A phenylalanine flanked by prolines, one beside it and one just beyond, marks this site on a bacterial MmcQ-like protein. It sits in a loop, and shares the surface with methionines, a histidine, a tryptophan and several lysines.

Target sequence: MNAEQAQAYCLKRPDATMDFPFVPDVPVFKIKGKMFGLLGQCSENGKELGTEYAGCHFLNLKCDPDEAIMLRDIFPEVKAAYHMSKTHWISVVLIDSMPEKEIERLIDRSFALVVKSLKKTERLQLELKYPHEQLYR

The starting design is a helical minibinder of 94 residues: PSLEDLIKELKKAAKEGASMQELYKLIKKILIKLDEKDDKELDYIVIKELKNIVLGVTFDEEEAKEVLEYAQEAAKDENGGEMKIKVEEILLNQ

The two are predicted to dock like this:
């Protein structure tokens, strides 16, 4: 999955929006104003996620702390989040060795976690509008 | 510009509906300026004020913390290293 595909997948989430709250070239994906994804690019020196990933795009995603630890152990492409809480976020490098379906699963899971954290009224509005399967994969 | 001048500028920009990008740039400048000081009581007061301003323009307290943490990490990168001030520690003592 490349950066363009990752952005498209995030924006296909129910009521997902995109803005640029930090810098002009870093899209942030939100549901009801809360971030569930951030699409960045590693510099040429790889200071963000390591020299092996210099120039690569990456996706910051919210993750359960226990799963984040396990994913970083299983996948070389999954790192402790760049510029965000390393307990609750992961950075996923967008390269061919990272399975596309796993990236999709992680996006779906991040979106579900953030929806569950919404205020009750906003969460209920989404649940009335969309099937449970679309919100909580 | 003094730390007080930057804080007044941030308050004005937030009240006037400036973009998050504009607010974020001011927040980074304030964090860098705070790190130049050696006054922990001042640091606490200013970080709490920053949190209140950011809370007024974000979804909730969690989102405000994430914006401040992102700004601090970016400020570390611009300042060439470790910063003495730990925004997350101050915000976690709520």
């Amino acid at each position: 999955m490349n950066a363009e595909q990752a952005q498209a997948y995030c924006l296909k989430r129910p009521d997902a929006t995109m803005d640029f709250p930090f810098v002009p070239d870093v899209p942030v994906f939100k549901i009801k104003g809360k971030m569930f994804g951030l699409l960045g690019q590693c510099s040429e020196n790889g200071k963000e996620l390591g020299t092996e990933y210099a120039g690569c795009h990456f996706l910051n995603l919210k993750c359960d702390p226990d799963e984040a630890i396990m994913l970083r152990d299983i996948f070389p492409e999954v790192k402790a989040a760049y510029h965000m809480s390393k307990t609750h976020w992961i950075s996923v490098v967008l390269i061919d060795s990272m399975p596309e379906k796993e990236i999709e699963r992680l996006i779906d899971r991040s979106f579900a976690l953030v929806v569950k954290s919404l205020k009750k009224t906003e969460r209920l509005q989404l649940e009335l509008k969309y099937p449970h399967e679309q919100l909580y994969r | 510009p003094s730390l007080e001048d930057l804080i007044k500028e941030l308050k004005k920009a937030a009240k006037e509906g400036a973009s998050m990008q504009e607010l974020y740039k001011l927040i980074k400048k304030i964090l860098i300026k705070l790190d130049e000081k050696d006054d922990k009581e001042l640091d606490y007061i200013v970080i709490k004020e920053l949190k209140n301003i950011v809370l007024g323009v974000t979804f909730d307290e969690e989102e405000a913390k994430e914006v401040l943490e992102y700004a601090q990490e970016a400020a570390k990168d611009e300042n060439g290293g470790e910063m003495k001030i730990k925004v997350e520690e101050i915000l976690l003592n709520q």

All structures and outcomes described here are computational predictions, judged at the binding interface and not measured.

At the start, the binder's second helix meets the target loop around that phenylalanine, Phe22. Its fourth helix runs from target Lys34 and Met35 across to target Tyr82 and His83. Every mutation is in the binder, and each variant is compared with the parent sequence, the best design up to that point.

## Variant 1: Gln21 to Phe

Against the target, the Gln21 to Phe form is predicted to perform far worse than the parent sequence. Gln21, in the second helix, hydrogen-bonds to the backbone of target Phe20 and rests against target Val23 and Pro24. A phenyl ring cannot supply that bond, which may be why the variant has no reliable placement on the target.

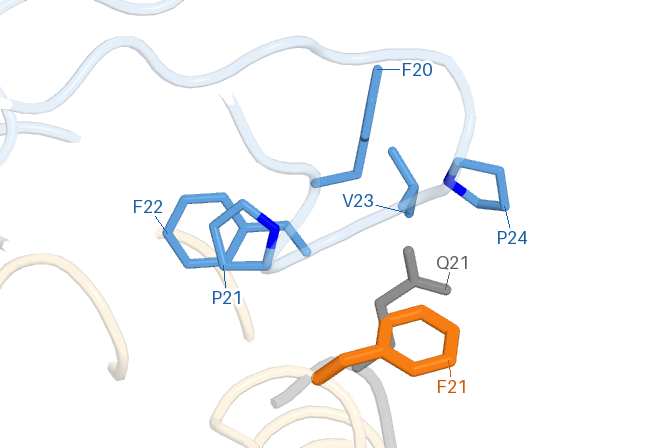
Gln21 to Phe, with the old side chain in gray, the new one in orange and target Phe20 through Pro24 in blue. The close-ups each come from a single predicted structure, whose polar contacts are dashed; the text counts only contacts that most of the models share.

## Variant 2: Tyr44 to Gly

In this model, Tyr44 to Gly appears to leave the binder better at binding the target. Neither residue makes lasting contact with the target from this third-helix position, so the contacts do not explain the gain. Gly44 is carried forward.

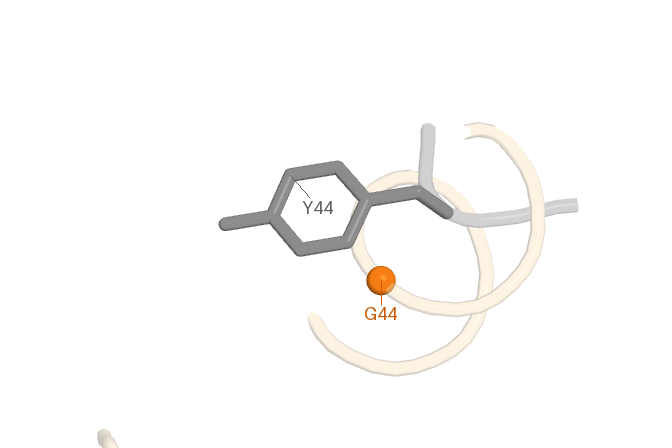
Tyr44 to Gly, with no target residue near enough to be drawn.

## Variant 3: Glu73 to Lys, Glu88 to Arg

With Glu73 to Lys and Glu88 to Arg, predicted binding falls far short of the parent sequence. Glu73, in the fourth helix, lies against target His83, while Glu88, in the fifth, grazes target Ser85. The variant cannot be placed with confidence. Added positive charge may suit this lysine-bearing surface poorly, but neither reversal is tested alone.

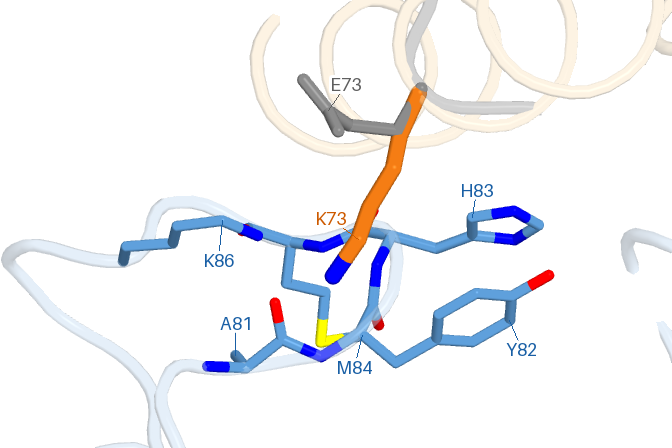
Glu73 to Lys, overlaid on the parent's pose, near target Tyr82, His83, Met84 and Lys86.

## Variant 4: Gln21 to Glu, Glu78 to Asn

For Gln21 to Glu with Glu78 to Asn, computed affinity declines steeply from the parent sequence. There, Gln21 bonds to the target's Phe20 backbone through its side chain and to target Pro21 from backbone to backbone, whereas Glu78, in the fourth helix, has no stable partner on the target. No convincing complex emerges. Position 21 is the likelier cause, though this pair cannot establish it.

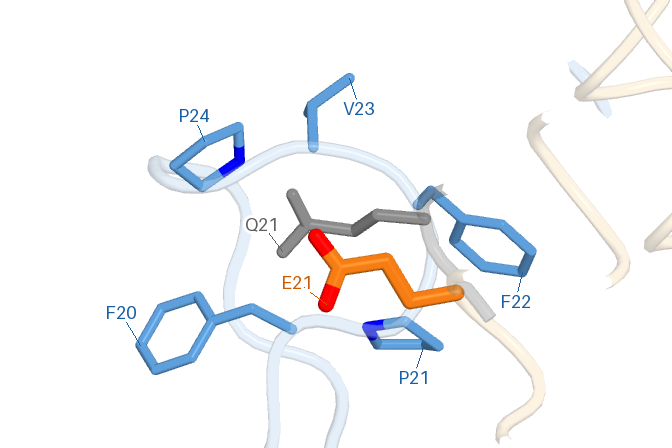
Gln21 to Glu beside target Phe20 through Pro24.

## Variant 5: Gln21 to Lys

The Gln21 to Lys form is expected to perform far worse against the target than the parent sequence. The close fit along the target's Phe20 to Pro24 loop gives way to an uncertain placement. Lysine can donate hydrogen bonds, but its longer, charged side chain seems a poor substitute for a neutral amide.

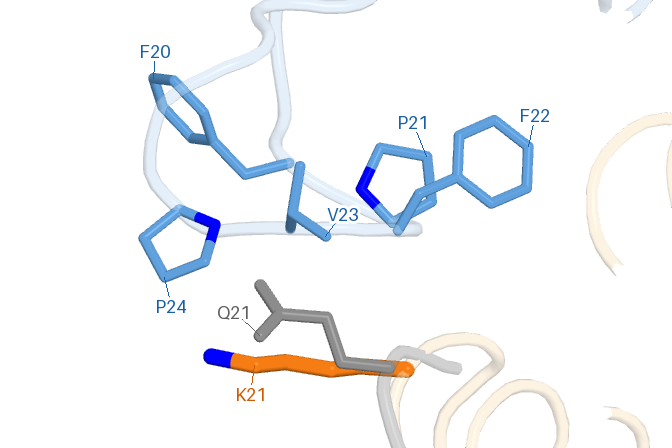
Gln21 to Lys beside the target loop from Phe20 to Pro24.

## Variant 6: Met20 to Phe, Tyr70 to Ala

As modelled, Met20 to Phe with Tyr70 to Ala leaves the binder far worse at binding. Met20, in the second helix, touches target Pro21, and Tyr70, in the fourth, nestles among target Phe22, Leu38, His83 and Met84. The variant finds no dependable binding mode. Alanine would leave much of the ring's space empty, but the bulkier residue at position 20 may also contribute.

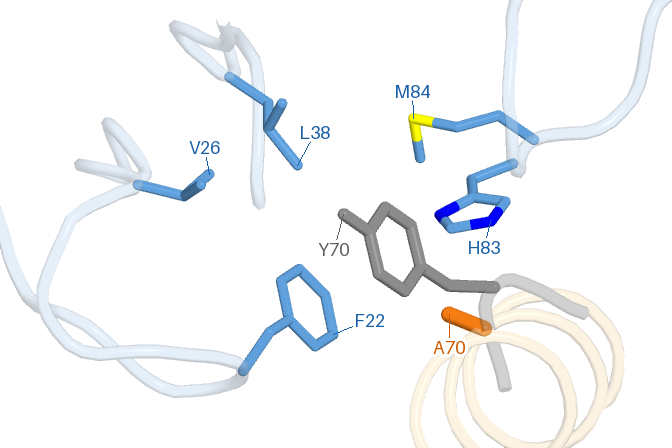
Tyr70 to Ala among target Phe22, Val26, Leu38, His83 and Met84.

## Variant 7: Gln21 to Glu

With Gln21 to Glu alone, predicted binding greatly underperforms the parent sequence. Placement is again unreliable, so this mutation is damaging without any change at position 78. Glutamate keeps glutamine's shape but is charged and lacks its side-chain donor, suggesting that the backbone of target Phe20 needs a hydrogen-bond donor opposite it.

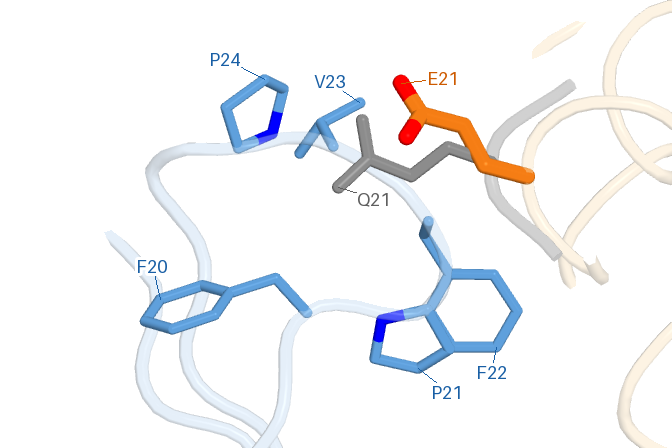
Gln21 to Glu with target Phe20, Pro21, Phe22, Val23 and Pro24.

## Variant 8: Asp77 to Ser

Asp77 to Ser brings a large drop in computed affinity from the parent sequence. Asp77, late in the fourth helix, hydrogen-bonds to target Tyr82 and His83, and the serine variant yields no trustworthy complex. A short, neutral hydroxyl probably cannot engage these partners as the carboxylate does.

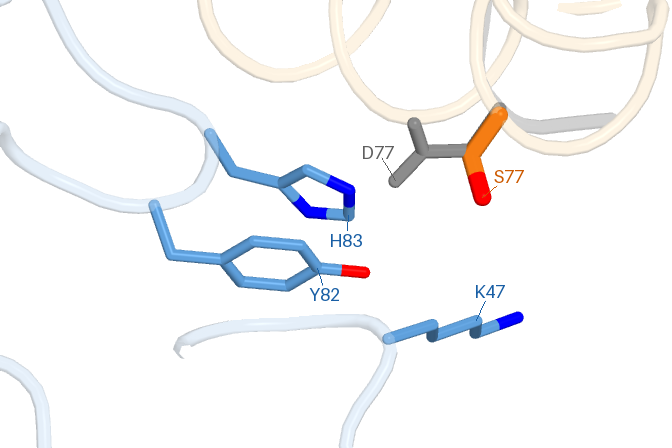
Asp77 to Ser, overlaid on the parent's pose, near target Lys47, Tyr82 and His83.

## Variant 9: Glu73 to Tyr

Against the target, the Glu73 to Tyr form is predicted to fare far worse than the parent sequence. Glu73 leans on target His83, and with tyrosine there the binder's position becomes uncertain. The ring may crowd the target loop, or the negative charge may matter; either reading also fits the variant containing Lys73.

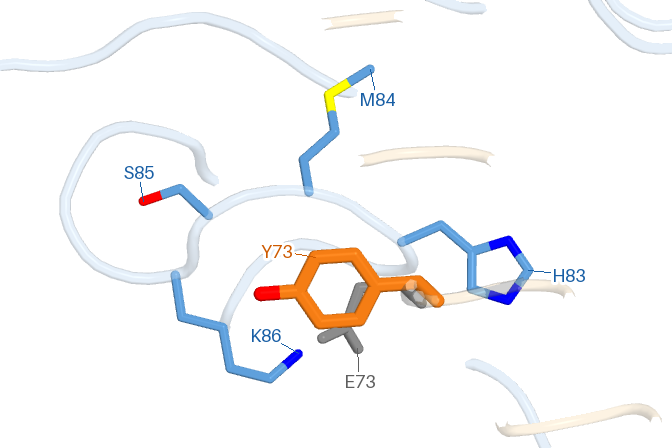
Glu73 to Tyr beside target His83, Met84, Ser85 and Lys86.

## Variant 10: Glu63 to Gln, Asp77 to Glu

In this model, Glu63 to Gln with Asp77 to Glu appears to weaken binding. Early in the fourth helix, Gln63 preserves the contact with target Lys34 and Met35, including the hydrogen bond to the latter's backbone. Glu77 keeps the bonds to target Tyr82 and His83, presses against both and adds a salt bridge to target Lys47. However, binder Tyr70 loses touch with target Met84. The longer acid may nudge the helix, or the charge at position 63 may be missed.

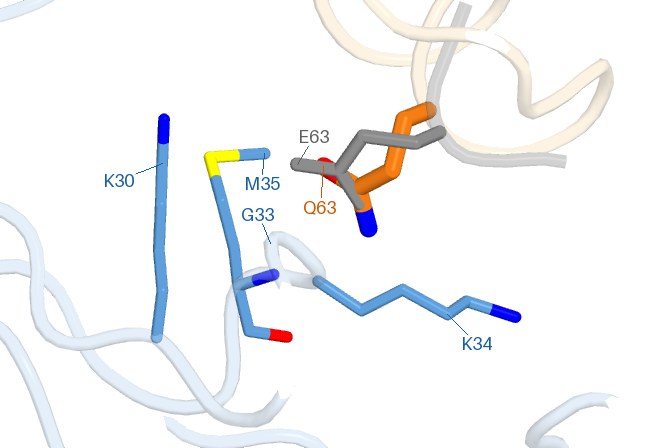
Glu63 to Gln near target Lys30, Gly33, Lys34 and Met35.

## Variant 11: Glu63 to Pro

The Glu63 to Pro variant's predicted binding trails that of the parent sequence. Proline gives up the hold on target Lys34 and Met35 and only brushes target Gly33. Binder Glu66 takes over the bond to the Met35 backbone but leaves target Trp89, and binder Val67 parts from target Phe22. Although binder Glu73 reaches target Met84, binder Asp60 approaches the like-charged target Glu122. Proline's lack of a polar side chain and its constrained backbone plausibly drive this rearrangement.

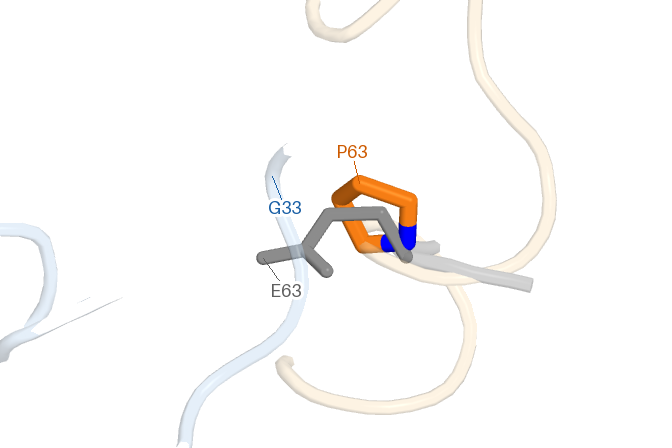
Glu63 to Pro near target Gly33, with the parent binder overlaid on the new pose.

## Variant 12: Tyr70 to Glu, Ala74 to Lys

For Tyr70 to Glu with Ala74 to Lys, expected affinity falls far below the parent sequence. Both fourth-helix positions gain a charge near target His83, which Tyr70 contacts and Ala74 only skims. No credible binding mode remains. Loss of the aromatic ring is a likely cause, although the two effects are mixed here.

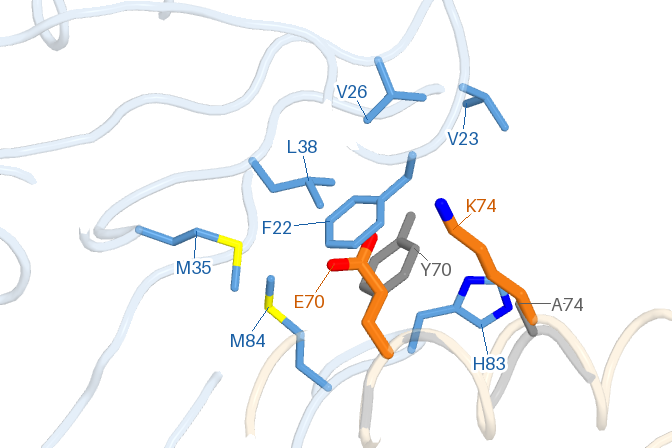
Tyr70 to Glu and Ala74 to Lys, overlaid on the parent's pose, near target Phe22, Leu38, His83 and Met84.

## Variant 13: Glu66 to Phe

The Glu66 to Phe form is predicted to perform far worse than the parent sequence. From the fourth helix, Glu66 contacts target Met35, hydrogen-bonds to target Trp89 and pairs with target Lys62. Phenylalanine instead settles among target Phe22, Leu38, His83 and Met84, the patch that binder Tyr70 occupies in the parent, and the binder shifts.

Binder Asp60 and Glu62 find new backbone partners in target Met35 and Ser85, respectively, but Glu62 loses target Lys34, and binder Gln21 loses target Val23 and Pro24. The extra ring seems to draw the helix out of register.

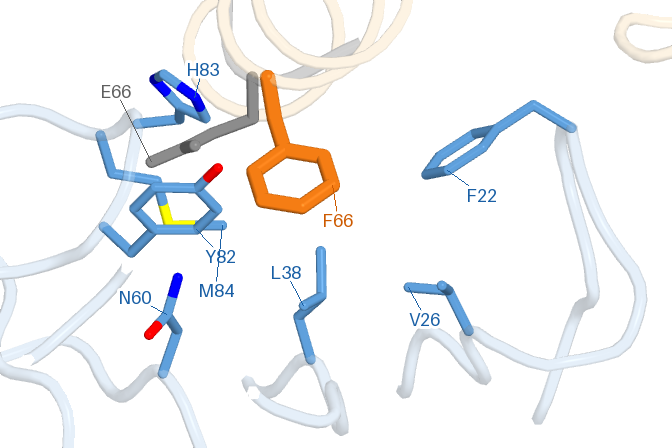
Glu66 to Phe, with the parent binder overlaid on the new pose, among target Phe22, Leu38, His83 and Met84.

## Variant 14: Tyr70 to Glu

In the model, Tyr70 to Glu alone leaves the binder far worse at binding. The ring's contacts with target Phe22, Leu38, His83 and Met84 give way to an unresolved placement, even without Lys74. This largely nonpolar patch appears to need a sizeable, uncharged partner, consistent with the variant containing Ala70.

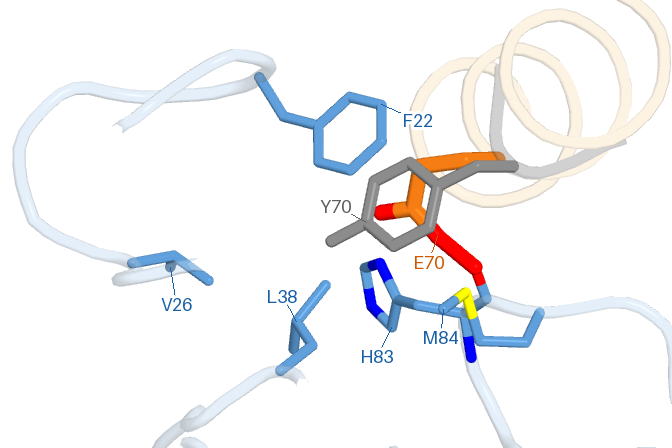
Tyr70 to Glu among target Phe22, Val26, Leu38, His83 and Met84.

## Variant 15: Glu69 to Ile

The Glu69 to Ile variant outperforms the parent sequence in predicted binding. Glu69, in the fourth helix, hardly reaches target His83 and Ser85, whereas isoleucine sits against target Met84. Binder Glu88 also closes on target Ser85, while binder Glu62 loses its salt bridge to target Lys34. Matching a branched hydrocarbon with methionine probably helps outweigh that loss. Ile69 joins Gly44 in the parent sequence.

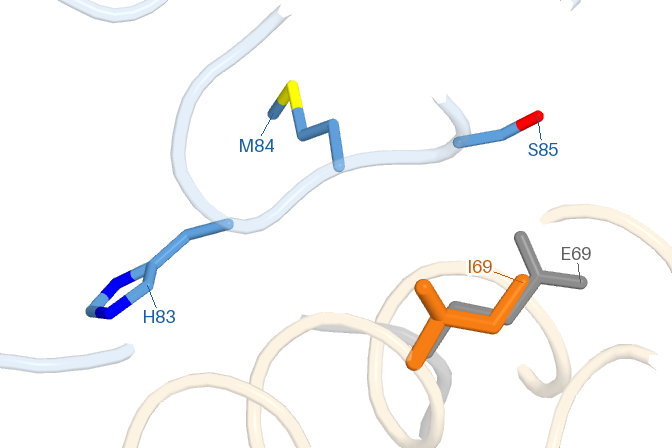
Glu69 to Ile beside target His83, Met84 and Ser85.

## Variant 16: Gln21 to Met, Tyr24 to Leu

Gln21 to Met with Tyr24 to Leu sharply lowers computed affinity relative to the parent sequence. The second helix loses both the amide that bonds to target Phe20 and the ring that meets target Phe22, and no well-defined complex results. The outcome fits the other substitutions at position 21, but the share due to Leu24 is unknown.

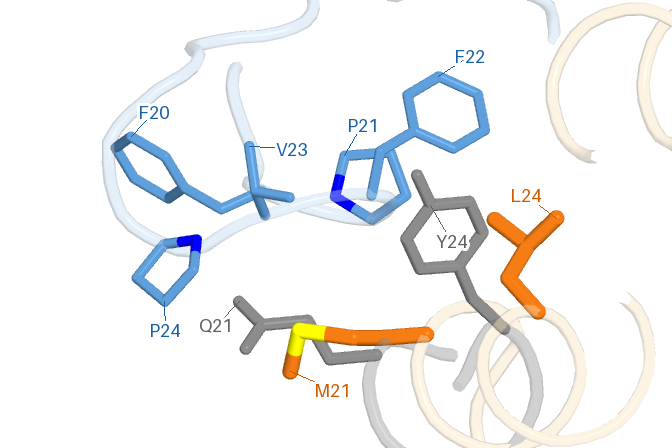
Gln21 to Met and Tyr24 to Leu beside target Phe20 through Pro24.

## Variant 17: Phe59 to Asn

Against the target, the Phe59 to Asn form is predicted to perform on a par with the parent sequence. In the starting design this loop residue lies against target Lys32, Lys34, Leu118 and Glu122, but in the current parent it simply bonds through its backbone to target Lys119. Asparagine keeps that bond, which may explain the tolerance. The parent sequence is unchanged.

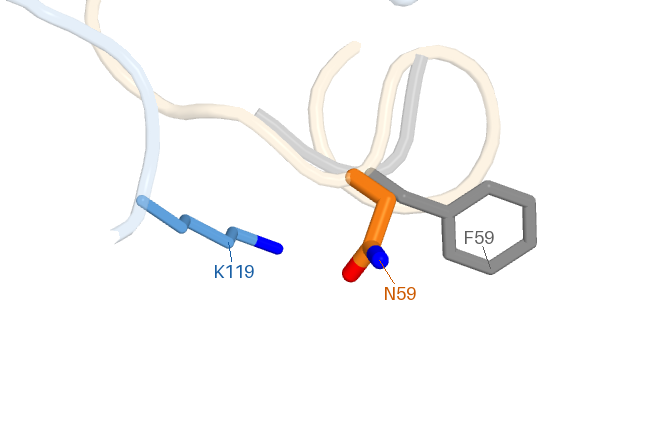
Phe59 to Asn beside target Lys119.

## Variant 18: Leu31 to Phe, Phe59 to Asn

As modelled, Leu31 to Phe with Phe59 to Asn leaves the binder better at binding. The backbone bond from position 59 to target Lys119 persists, and position 31, in the second helix, has no sustained target contact before or after. Because Asn59 alone changes little, the gain seems to depend on Phe31, alone or in combination, though the contacts do not show why. Both mutations are carried forward.

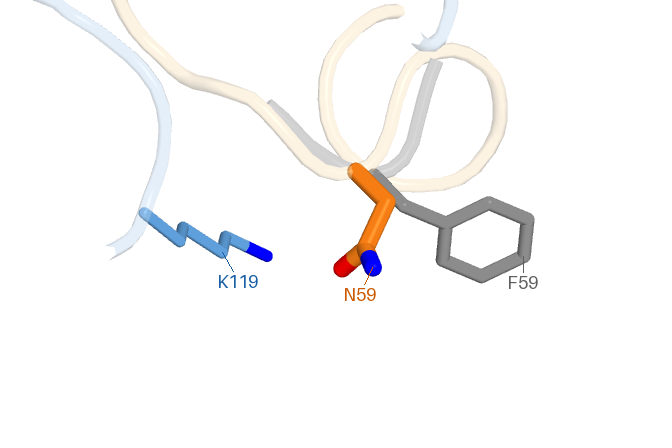
Phe59 to Asn, one of this variant's mutations, near target Lys119.

## Variant 19: Asp60 to Leu

The Asp60 to Leu variant's predicted binding underperforms the parent sequence. In the loop before the fourth helix, Asp60 forms a salt bridge with target Lys34. Leucine touches target Gly33 and Lys34 but cannot pair with the charge, and binder Asn59 loses its bond to target Lys119. Nonpolar contact apparently does not repay these losses, and Asp60 stays.

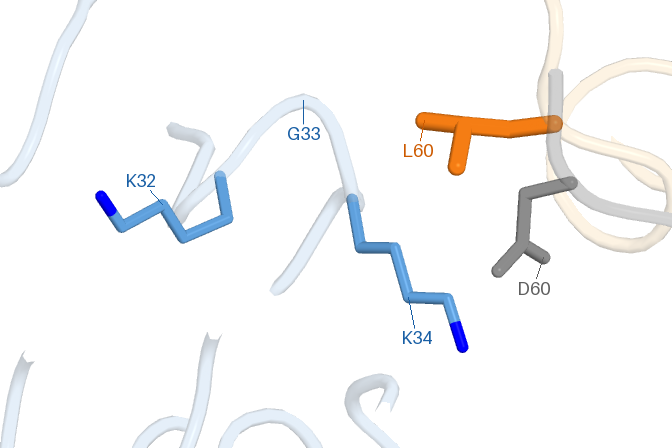
Asp60 to Leu beside target Lys32, Gly33 and Lys34.

## The resulting design

The best design combines Leu31 to Phe, Tyr44 to Gly, Phe59 to Asn and Glu69 to Ile. It is predicted to bind far better than the starting design, and its interface is modelled with confidence.

Final sequence: PSLEDLIKELKKAAKEGASMQELYKLIKKIFIKLDEKDDKELDGIVIKELKNIVLGVTNDEEEAKEVLIYAQEAAKDENGGEMKIKVEEILLNQ

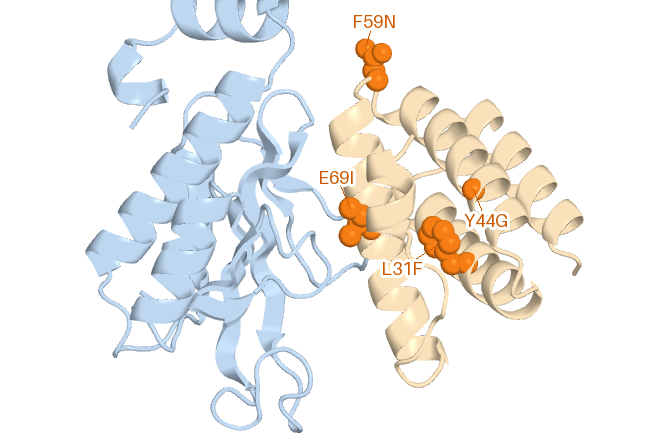
The final complex, with the target in pale blue, the binder in pale orange and side chains that differ from the start as orange spheres.

The predictions favor a binder with a nonpolar center and closely matched polar groups around it. Binder Tyr70 supplies an aromatic ring to target Phe22, Leu38 and His83, with binder Tyr24 and Val67 also meeting Phe22, and a hydrophobic residue such as Ile69 suits target Met84. At one edge, binder Gln21 offers a neutral amide to the backbone of target Phe20. At another, binder Asp77 offers a carboxylate to target Tyr82 and His83, with binder Glu73 alongside. Acids at binder positions 60, 62, 63 and 66 complement target Lys34, Met35, Lys62 and Trp89, while position 59 works through its backbone and accepts either Phe or Asn.

The same predictions argue against replacing the amide at 21, putting a charge in place of the ring at 70, or exchanging the acid at 77 for serine. They also disfavor proline at 63 and bulky, uncharged replacements for the acids at 60, 66 and 73. Among the interface positions tried, added hydrophobicity is favored at 69, where the original side chain scarcely engages the target.